# Reading mutations in a minibinder against a sigma-70-like protein

The target is a sigma-70-like protein from Actinomycetes, possibly a single domain of it.

Target sequence: MGKTYTVRAKRWKKGWELHIEGLGVTQVKKLTDAEAVARDYIALDLDASPQSFDLELAPDVGEDLNKEMRAARNAIDALAAAQLDAAASSRAVARRLRNEGLTGREIAVALRISPQRVSQLLKEGRSG

Its binding site combines loop residues (Trp12, Lys13, Lys14), strand residues (Glu17 and Leu23 through Gln27) and helical residues (Val37, Asp40, Tyr41, Leu44, Asp45).

Starting binder, 84 residues: MLTKEEAMEILYEIGELINEGKVEEAIKKYDMKVTPYTKDGKEYWLESNKPLEIENEGKKSKFSFKYEIVDGKPKLVQARFIIL

All structures and outcomes here are computed, and none has been checked by experiment. Each variant is made from, and compared with, the best design so far, called the incumbent.

## 1. L11R

Binder Leu11, in helix 1, rests against target Gln27. Does the L11R variant bind more or less avidly than the starting design?

Prediction: Far less avidly. No reliable pose emerges. A long, charged arginine probably suits this spot less well than a compact, nonpolar leucine.

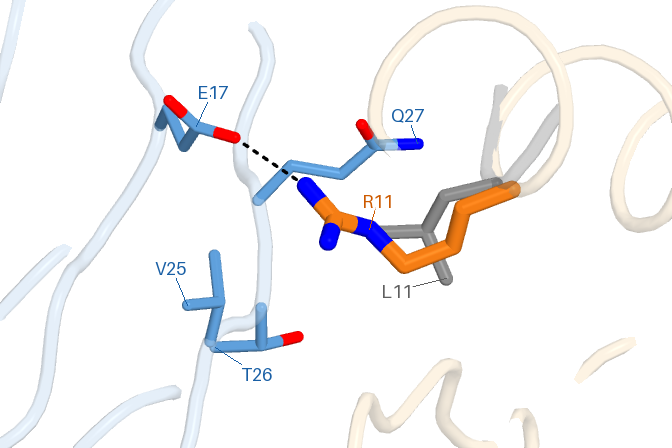
L11R is shown with the old side chain in gray, the new one in orange, and target Glu17, Val25, Thr26 and Gln27 in blue. These views use one predicted model apiece and draw its polar contacts as dashes; a bond that most other predictions lack is treated as absent in the text.

## 2. R80Y

Binder Arg80, in strand 4, lies against target Tyr41 and forms a salt bridge with target Asp45. Would R80Y strengthen the grip?

Prediction: No, it weakens the grip greatly. The binder cannot be placed with confidence. Tyrosine has no positive charge to offer Asp45, which may be part of the cost.

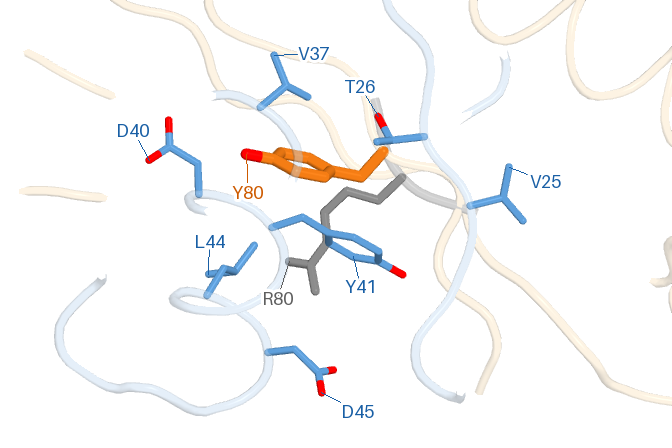
R80Y is shown with target Tyr41, Leu44 and Asp45.

## 3. M8W

Binder Met8, in helix 1, touches target Glu17 and Val25, and its backbone hydrogen-bonds to target Gln27. If we introduce M8W, does binding go down?

Prediction: Yes, it drops steeply. The pose is uncertain. A rigid, bulky indole may not fit where flexible methionine does.

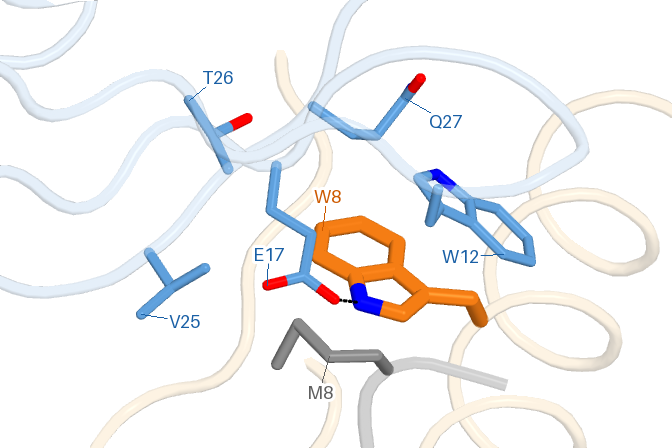
M8W is shown with target Trp12, Glu17, Val25 and Gln27.

## 4. Y12E, Q78R and I83N

Binder Tyr12, in helix 1, contacts target Trp12 and Lys14. In strand 4, binder Gln78 meets target Tyr41, and binder Ile83 covers target Gly24. Is binding more or less avid with Y12E, Q78R and I83N?

Prediction: Much less avid. No dependable complex forms. Trading two packing side chains for polar ones could hurt, but no single mutation can be blamed.

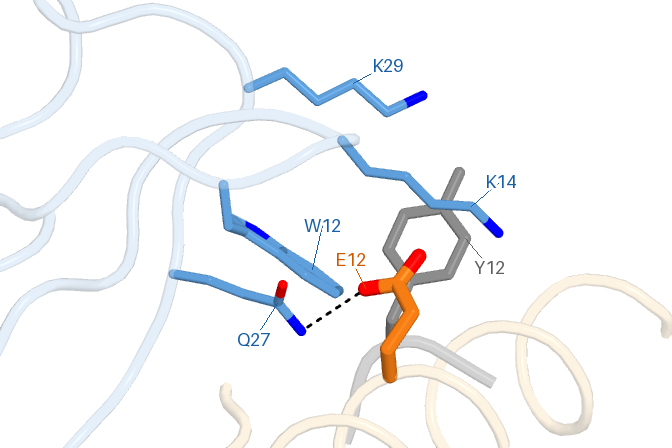
Y12E is shown with target Trp12, Lys14 and Gln27.

## 5. Q78L, R80H and F81L

Binder Gln78 and Arg80 both touch target Tyr41, and Arg80 pairs with target Asp45. Their strand neighbor Phe81 packs against target Val25 and shares a backbone hydrogen bond with it. Would Q78L, R80H and F81L tighten the hold?

Prediction: No, they loosen it considerably. The binder's placement is unresolved. Mostly neutral histidine probably forfeits the salt bridge, though the three effects cannot be separated.

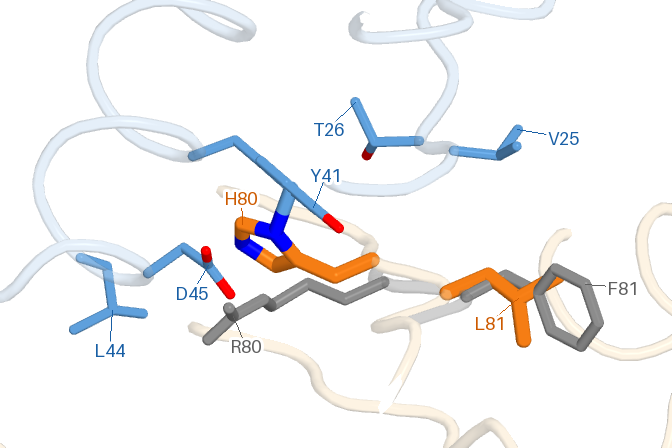
R80H and F81L are shown with target Val25, Tyr41 and Asp45.

## 6. Q78K

Binder Gln78 leans on Tyr41 in the target's helical patch. With Q78K, does binding fall?

Prediction: Yes, sharply. There is no trustworthy pose to inspect. Glutamine's neutral amide both donates and accepts hydrogen bonds, and charged lysine, only a donor, may be a poor substitute.

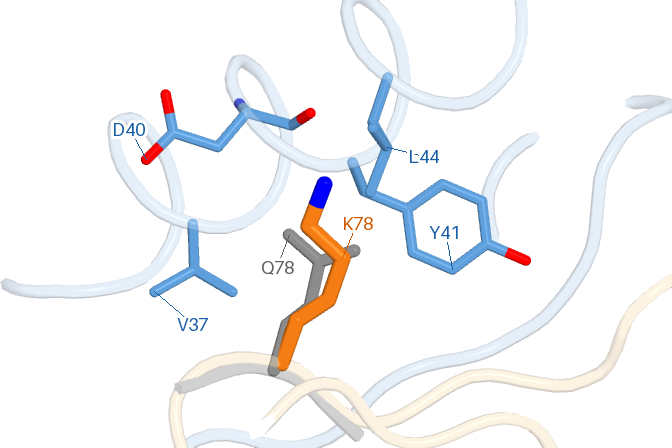
Q78K, laid onto the earlier design's pose, is shown with target Val37, Asp40, Tyr41 and Leu44.

## 7. R80K

Binder Arg80 combines packing against target Tyr41 with a salt bridge to target Asp45. Does the R80K variant bind more or less avidly than the incumbent?

Prediction: Far less avidly. No convincing pose appears. Positive charge alone seems insufficient, perhaps because arginine's flat guanidinium group also supplies reach and packing surface.

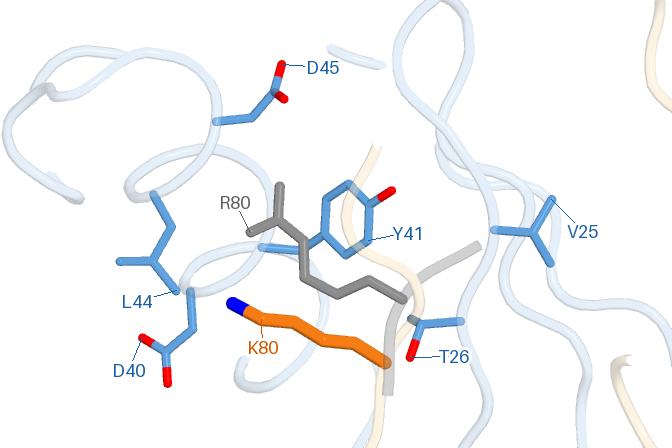
R80K is shown with target Tyr41, Leu44 and Asp45.

## 8. L11D

Binder Leu11 presents a nonpolar side chain to target Gln27. Would L11D strengthen binding?

Prediction: No, it weakens binding, and the starting design remains the incumbent. The pose is doubtful. With both arginine and aspartate faring worse, leucine's nonpolar packing likely matters.

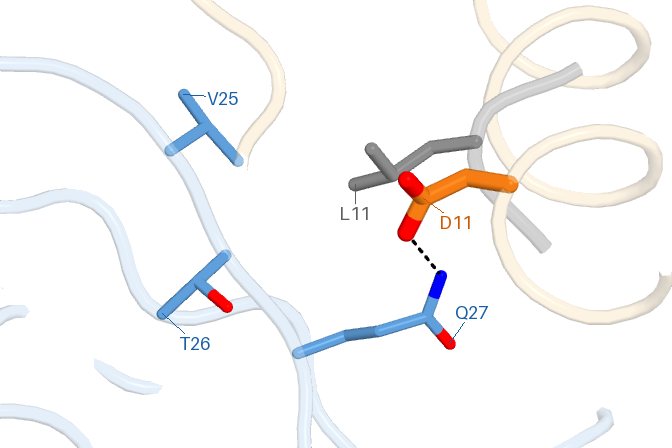
L11D is shown with target Val25, Thr26 and Gln27.

## 9. Y12F, W45Y and F81L

Binder Tyr12 touches target Trp12 and Lys14, while binder Trp45, in strand 2, touches target Leu44. Binder Phe81 meets target Val25 through both side chain and backbone. If we introduce Y12F, W45Y and F81L, does binding go down?

Prediction: No, it goes up, and this variant becomes the incumbent. Binder Phe12 keeps both loop contacts and adds a hydrogen bond from its backbone to target Gln27. Binder Tyr45 only grazes target Leu44, and binder Leu81 retains just the backbone bond. Binder Gln78 gains a hydrogen bond to the backbone of target Val37. Smaller side chains may let the binder settle better, but the credit belongs to the set.

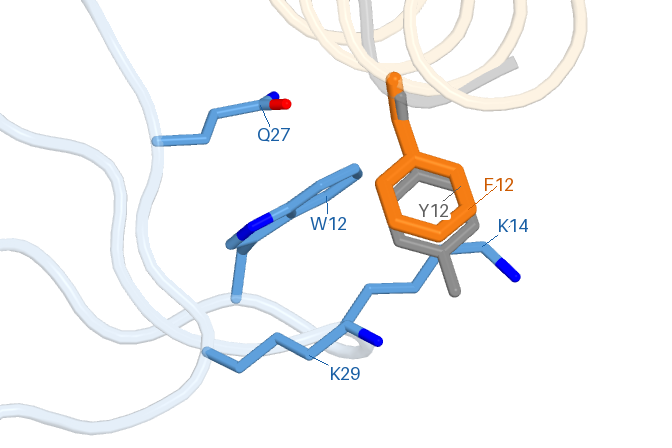
Y12F is shown with target Trp12, Lys14 and Gln27.

## 10. F12Y

Binder Phe12 sits against target Trp12 and Lys14, its backbone bonded to target Gln27. Does F12Y, which restores the hydroxyl, make binding more or less avid?

Prediction: More avid, so Tyr12 is carried forward with Tyr45 and Leu81. Its contacts match phenylalanine's and do not explain the gain. The result does suggest that the previous improvement comes from W45Y, F81L or both.

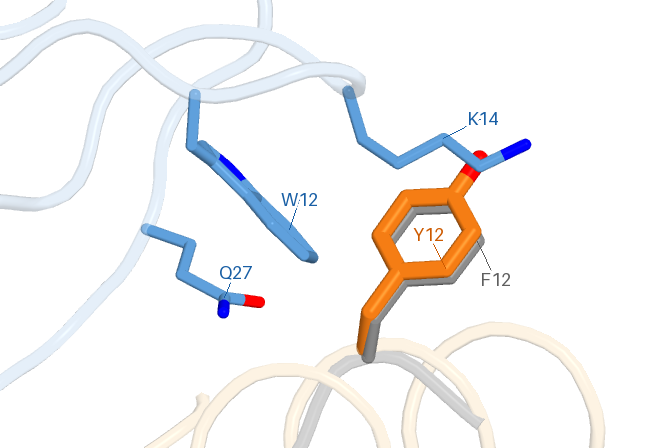
F12Y is shown with target Trp12, Lys14 and Gln27.

## 11. M8N, L11V and L81V

Binder Met8 now touches target Trp12, Glu17 and Val25, with its backbone bonded to target Gln27. Binder Leu11 also meets Gln27, and binder Leu81 pairs backbones with Val25. Would M8N, L11V and L81V improve the grip?

Prediction: No, the grip is far weaker. No pose is credible. All three side chains shorten, possibly leaving gaps, but their individual costs are unknown.

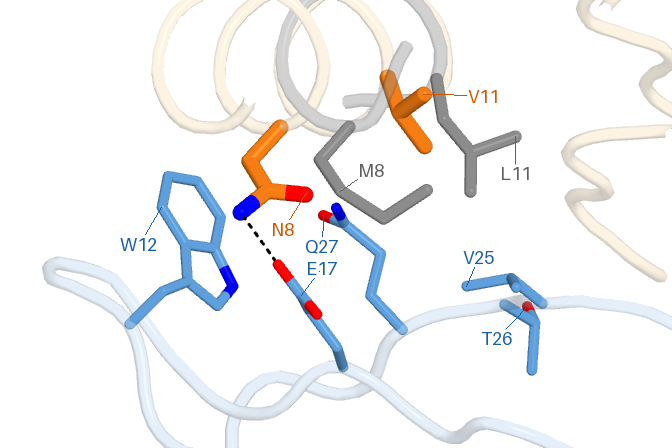
M8N and L11V are shown with target Trp12, Glu17, Val25 and Gln27.

## 12. A79R

Binder Ala79, in strand 4, hydrogen-bonds through its backbone to target Thr26. With A79R, does binding drop?

Prediction: No, it rises, and Arg79 joins the incumbent. It keeps the backbone bond and both packs against and hydrogen-bonds to target Gln27. Binder Gln78 also gains contact with target Leu44. The likely benefit is that arginine reaches a polar partner beyond alanine's range.

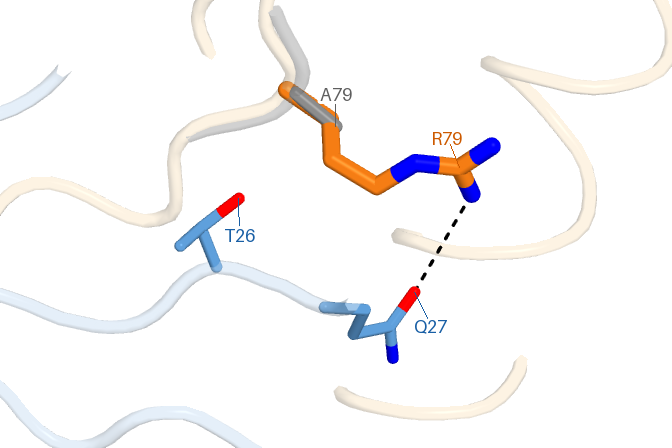
A79R is shown with target Thr26 and Gln27.

## 13. L11R, R80S and L81I

Binder Leu11 touches target Gln27, binder Arg80 engages target Tyr41, Leu44 and Asp45, and binder Leu81 bonds to the backbone of target Val25. Is binding more or less avid with L11R, R80S and L81I?

Prediction: Much less avid. The arrangement of the complex is unclear. L11R is already costly alone in the starting design, and serine cannot form a salt bridge, so several losses may combine.

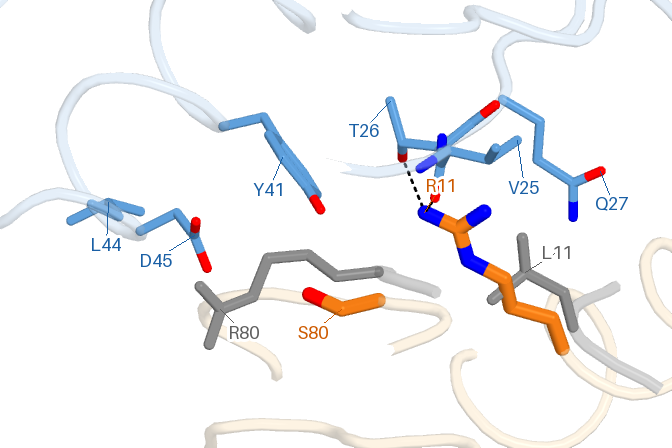
L11R and R80S are shown with target Gln27, Tyr41, Leu44 and Asp45.

## 14. K66R

Binder Lys66, in strand 3, lies against target Leu44. Would K66R strengthen the hold?

Prediction: No, it weakens the hold. Arg66 only brushes Leu44. Binder Gln78 loses its hydrogen bonds to target Thr26 and the Val37 backbone, gaining one to the backbone of target Asp40. The broader guanidinium group may disturb both packing and nearby polar contacts.

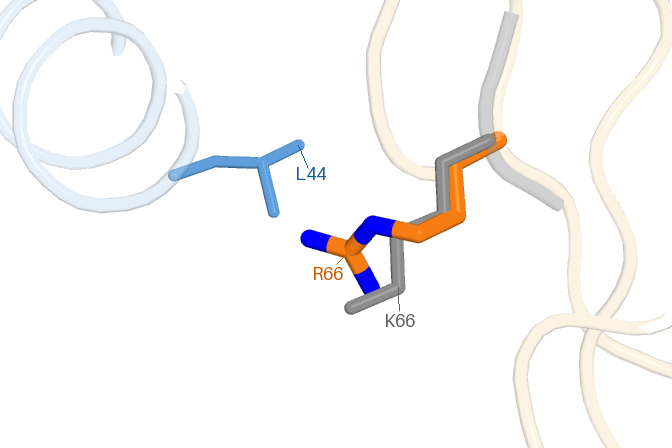
K66R is shown with target Leu44.

## 15. I83V

Binder Ile83 covers target Leu23 and Gly24 and shares a backbone hydrogen bond with Leu23. If we introduce I83V, does binding go down?

Prediction: No, it holds roughly steady, and the incumbent keeps Ile83. Valine preserves both interactions with Leu23 but loses Gly24, while binder Leu11 picks up target Thr26. A slightly smaller branched side chain appears adequate here.

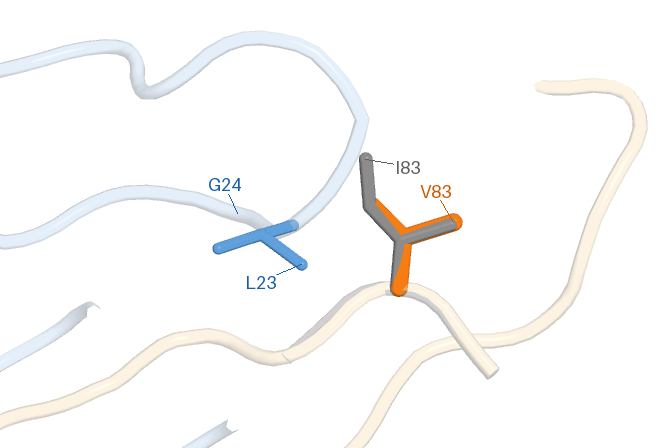
I83V is shown with target Leu23 and Gly24.

## 16. E9L, R80K and L81M

Binder Glu9, in helix 1, forms a salt bridge with target Lys13. Binder Arg80 contacts target Tyr41, Leu44 and Asp45, and binder Leu81 pairs backbones with target Val25. Do E9L, R80K and L81M make binding more or less avid?

Prediction: Far less avid. Leu9 trades its salt bridge for packing against target Trp12 and Lys13. Lys80 keeps target Tyr41 and Asp45 but loses Leu44, and Met81 adds packing against target Val25. Binder Lys66 also loses target Leu44, and binder Gln78 loses its bonds to target Thr26 and Val37. These losses apparently outweigh the new packing, though no mutation is isolated.

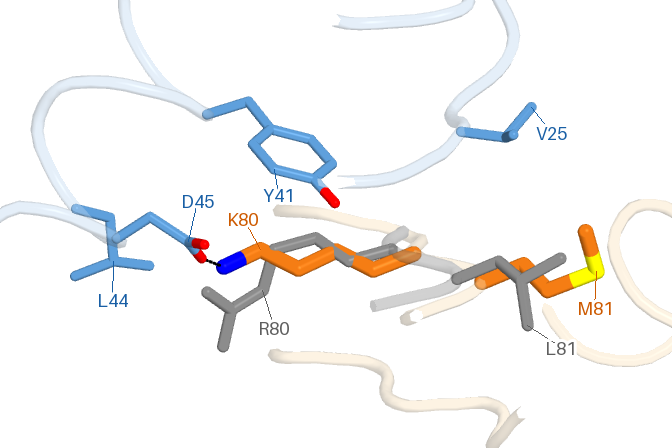
R80K and L81M are shown with target Val25, Tyr41, Leu44 and Asp45.

## 17. L81I

Binder Leu81 meets the target only through its backbone bond with Val25. Would L81I tighten the grip?

Prediction: No, it loosens the grip greatly. Ile81 keeps that bond and adds one from its backbone to target Tyr41, while binder Leu11 gains target Thr26. However, binder Lys66 leaves target Leu44, and binder Gln78 loses its bonds to target Thr26 and Val37. Branching next to the backbone may shift how the strand sits.

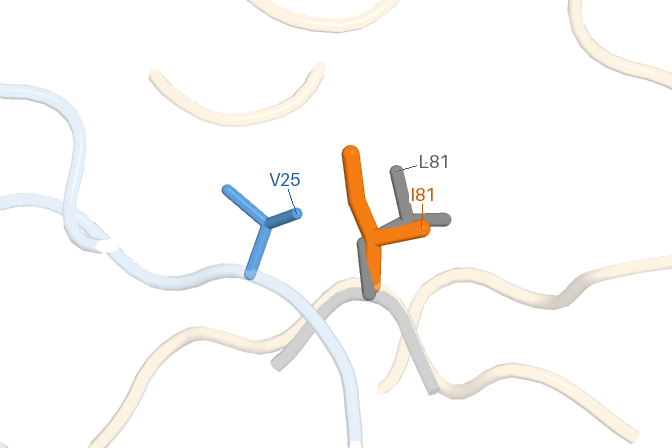
L81I is shown with target Val25.

## 18. L11S

Binder Leu11 packs against the polar target residue Gln27. With L11S, does binding fall?

Prediction: Yes, steeply. Ser11 hydrogen-bonds to Gln27, and binder Met8 gains packing there, but these apparently cannot replace leucine's nonpolar bulk.

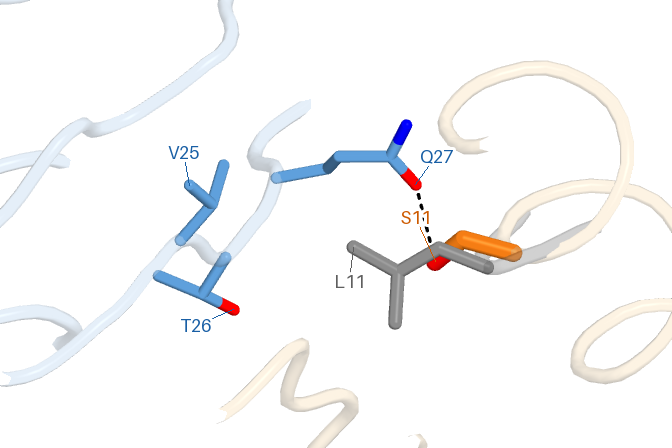
L11S is shown with target Val25, Thr26 and Gln27.

## The resulting design

Variant 12 is the best overall. It differs from the start by W45Y, A79R and F81L, and is predicted to bind far better, with a confidently modelled interface.

Final sequence: MLTKEEAMEILYEIGELINEGKVEEAIKKYDMKVTPYTKDGKEYYLESNKPLEIENEGKKSKFSFKYEIVDGKPKLVQRRLIIL

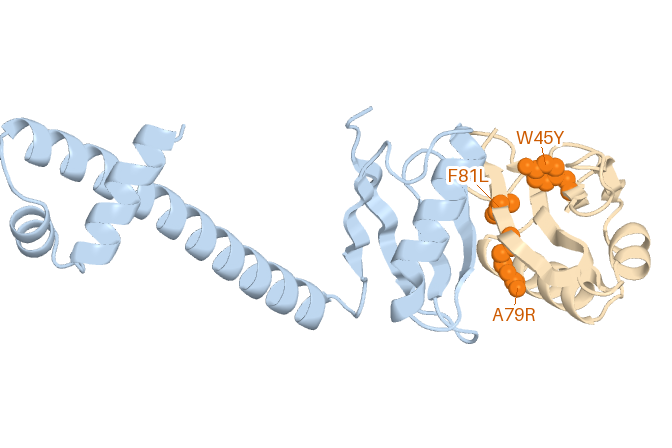
The whole final complex is shown with the target in pale blue, the binder in pale orange and the side chains that differ from the start as orange spheres.

## What this target wants from a binder

The predictions favor a binder strand that pairs with the target's strand, with backbone hydrogen bonds from binder positions 79, 81 and 83 to target Thr26, Val25 and Leu23. They favor arginine at 79 to reach target Gln27, leucine at 81, and either isoleucine or valine at 83.

Against the target's helical patch, they favor binder Gln78 for its hydrogen bonds to target Thr26, Val37 and Asp40, and binder Arg80 for combining packing with a salt bridge to target Asp45. Binder Lys66 adds packing against target Leu44.

In the binder's helix 1, the preferred set is flexible Met8, nonpolar Leu11 and aromatic Tyr12. Binder Glu9 complements target Lys13, although its contribution is not tested alone.

The predictions argue against tryptophan at binder position 8, charged or small polar residues at 11, arginine at 66, lysine at 78, lysine or tyrosine at 80, and isoleucine at 81. Even a conservative swap can carry a large predicted cost, so a new contact needs weighing against what its neighbors lose.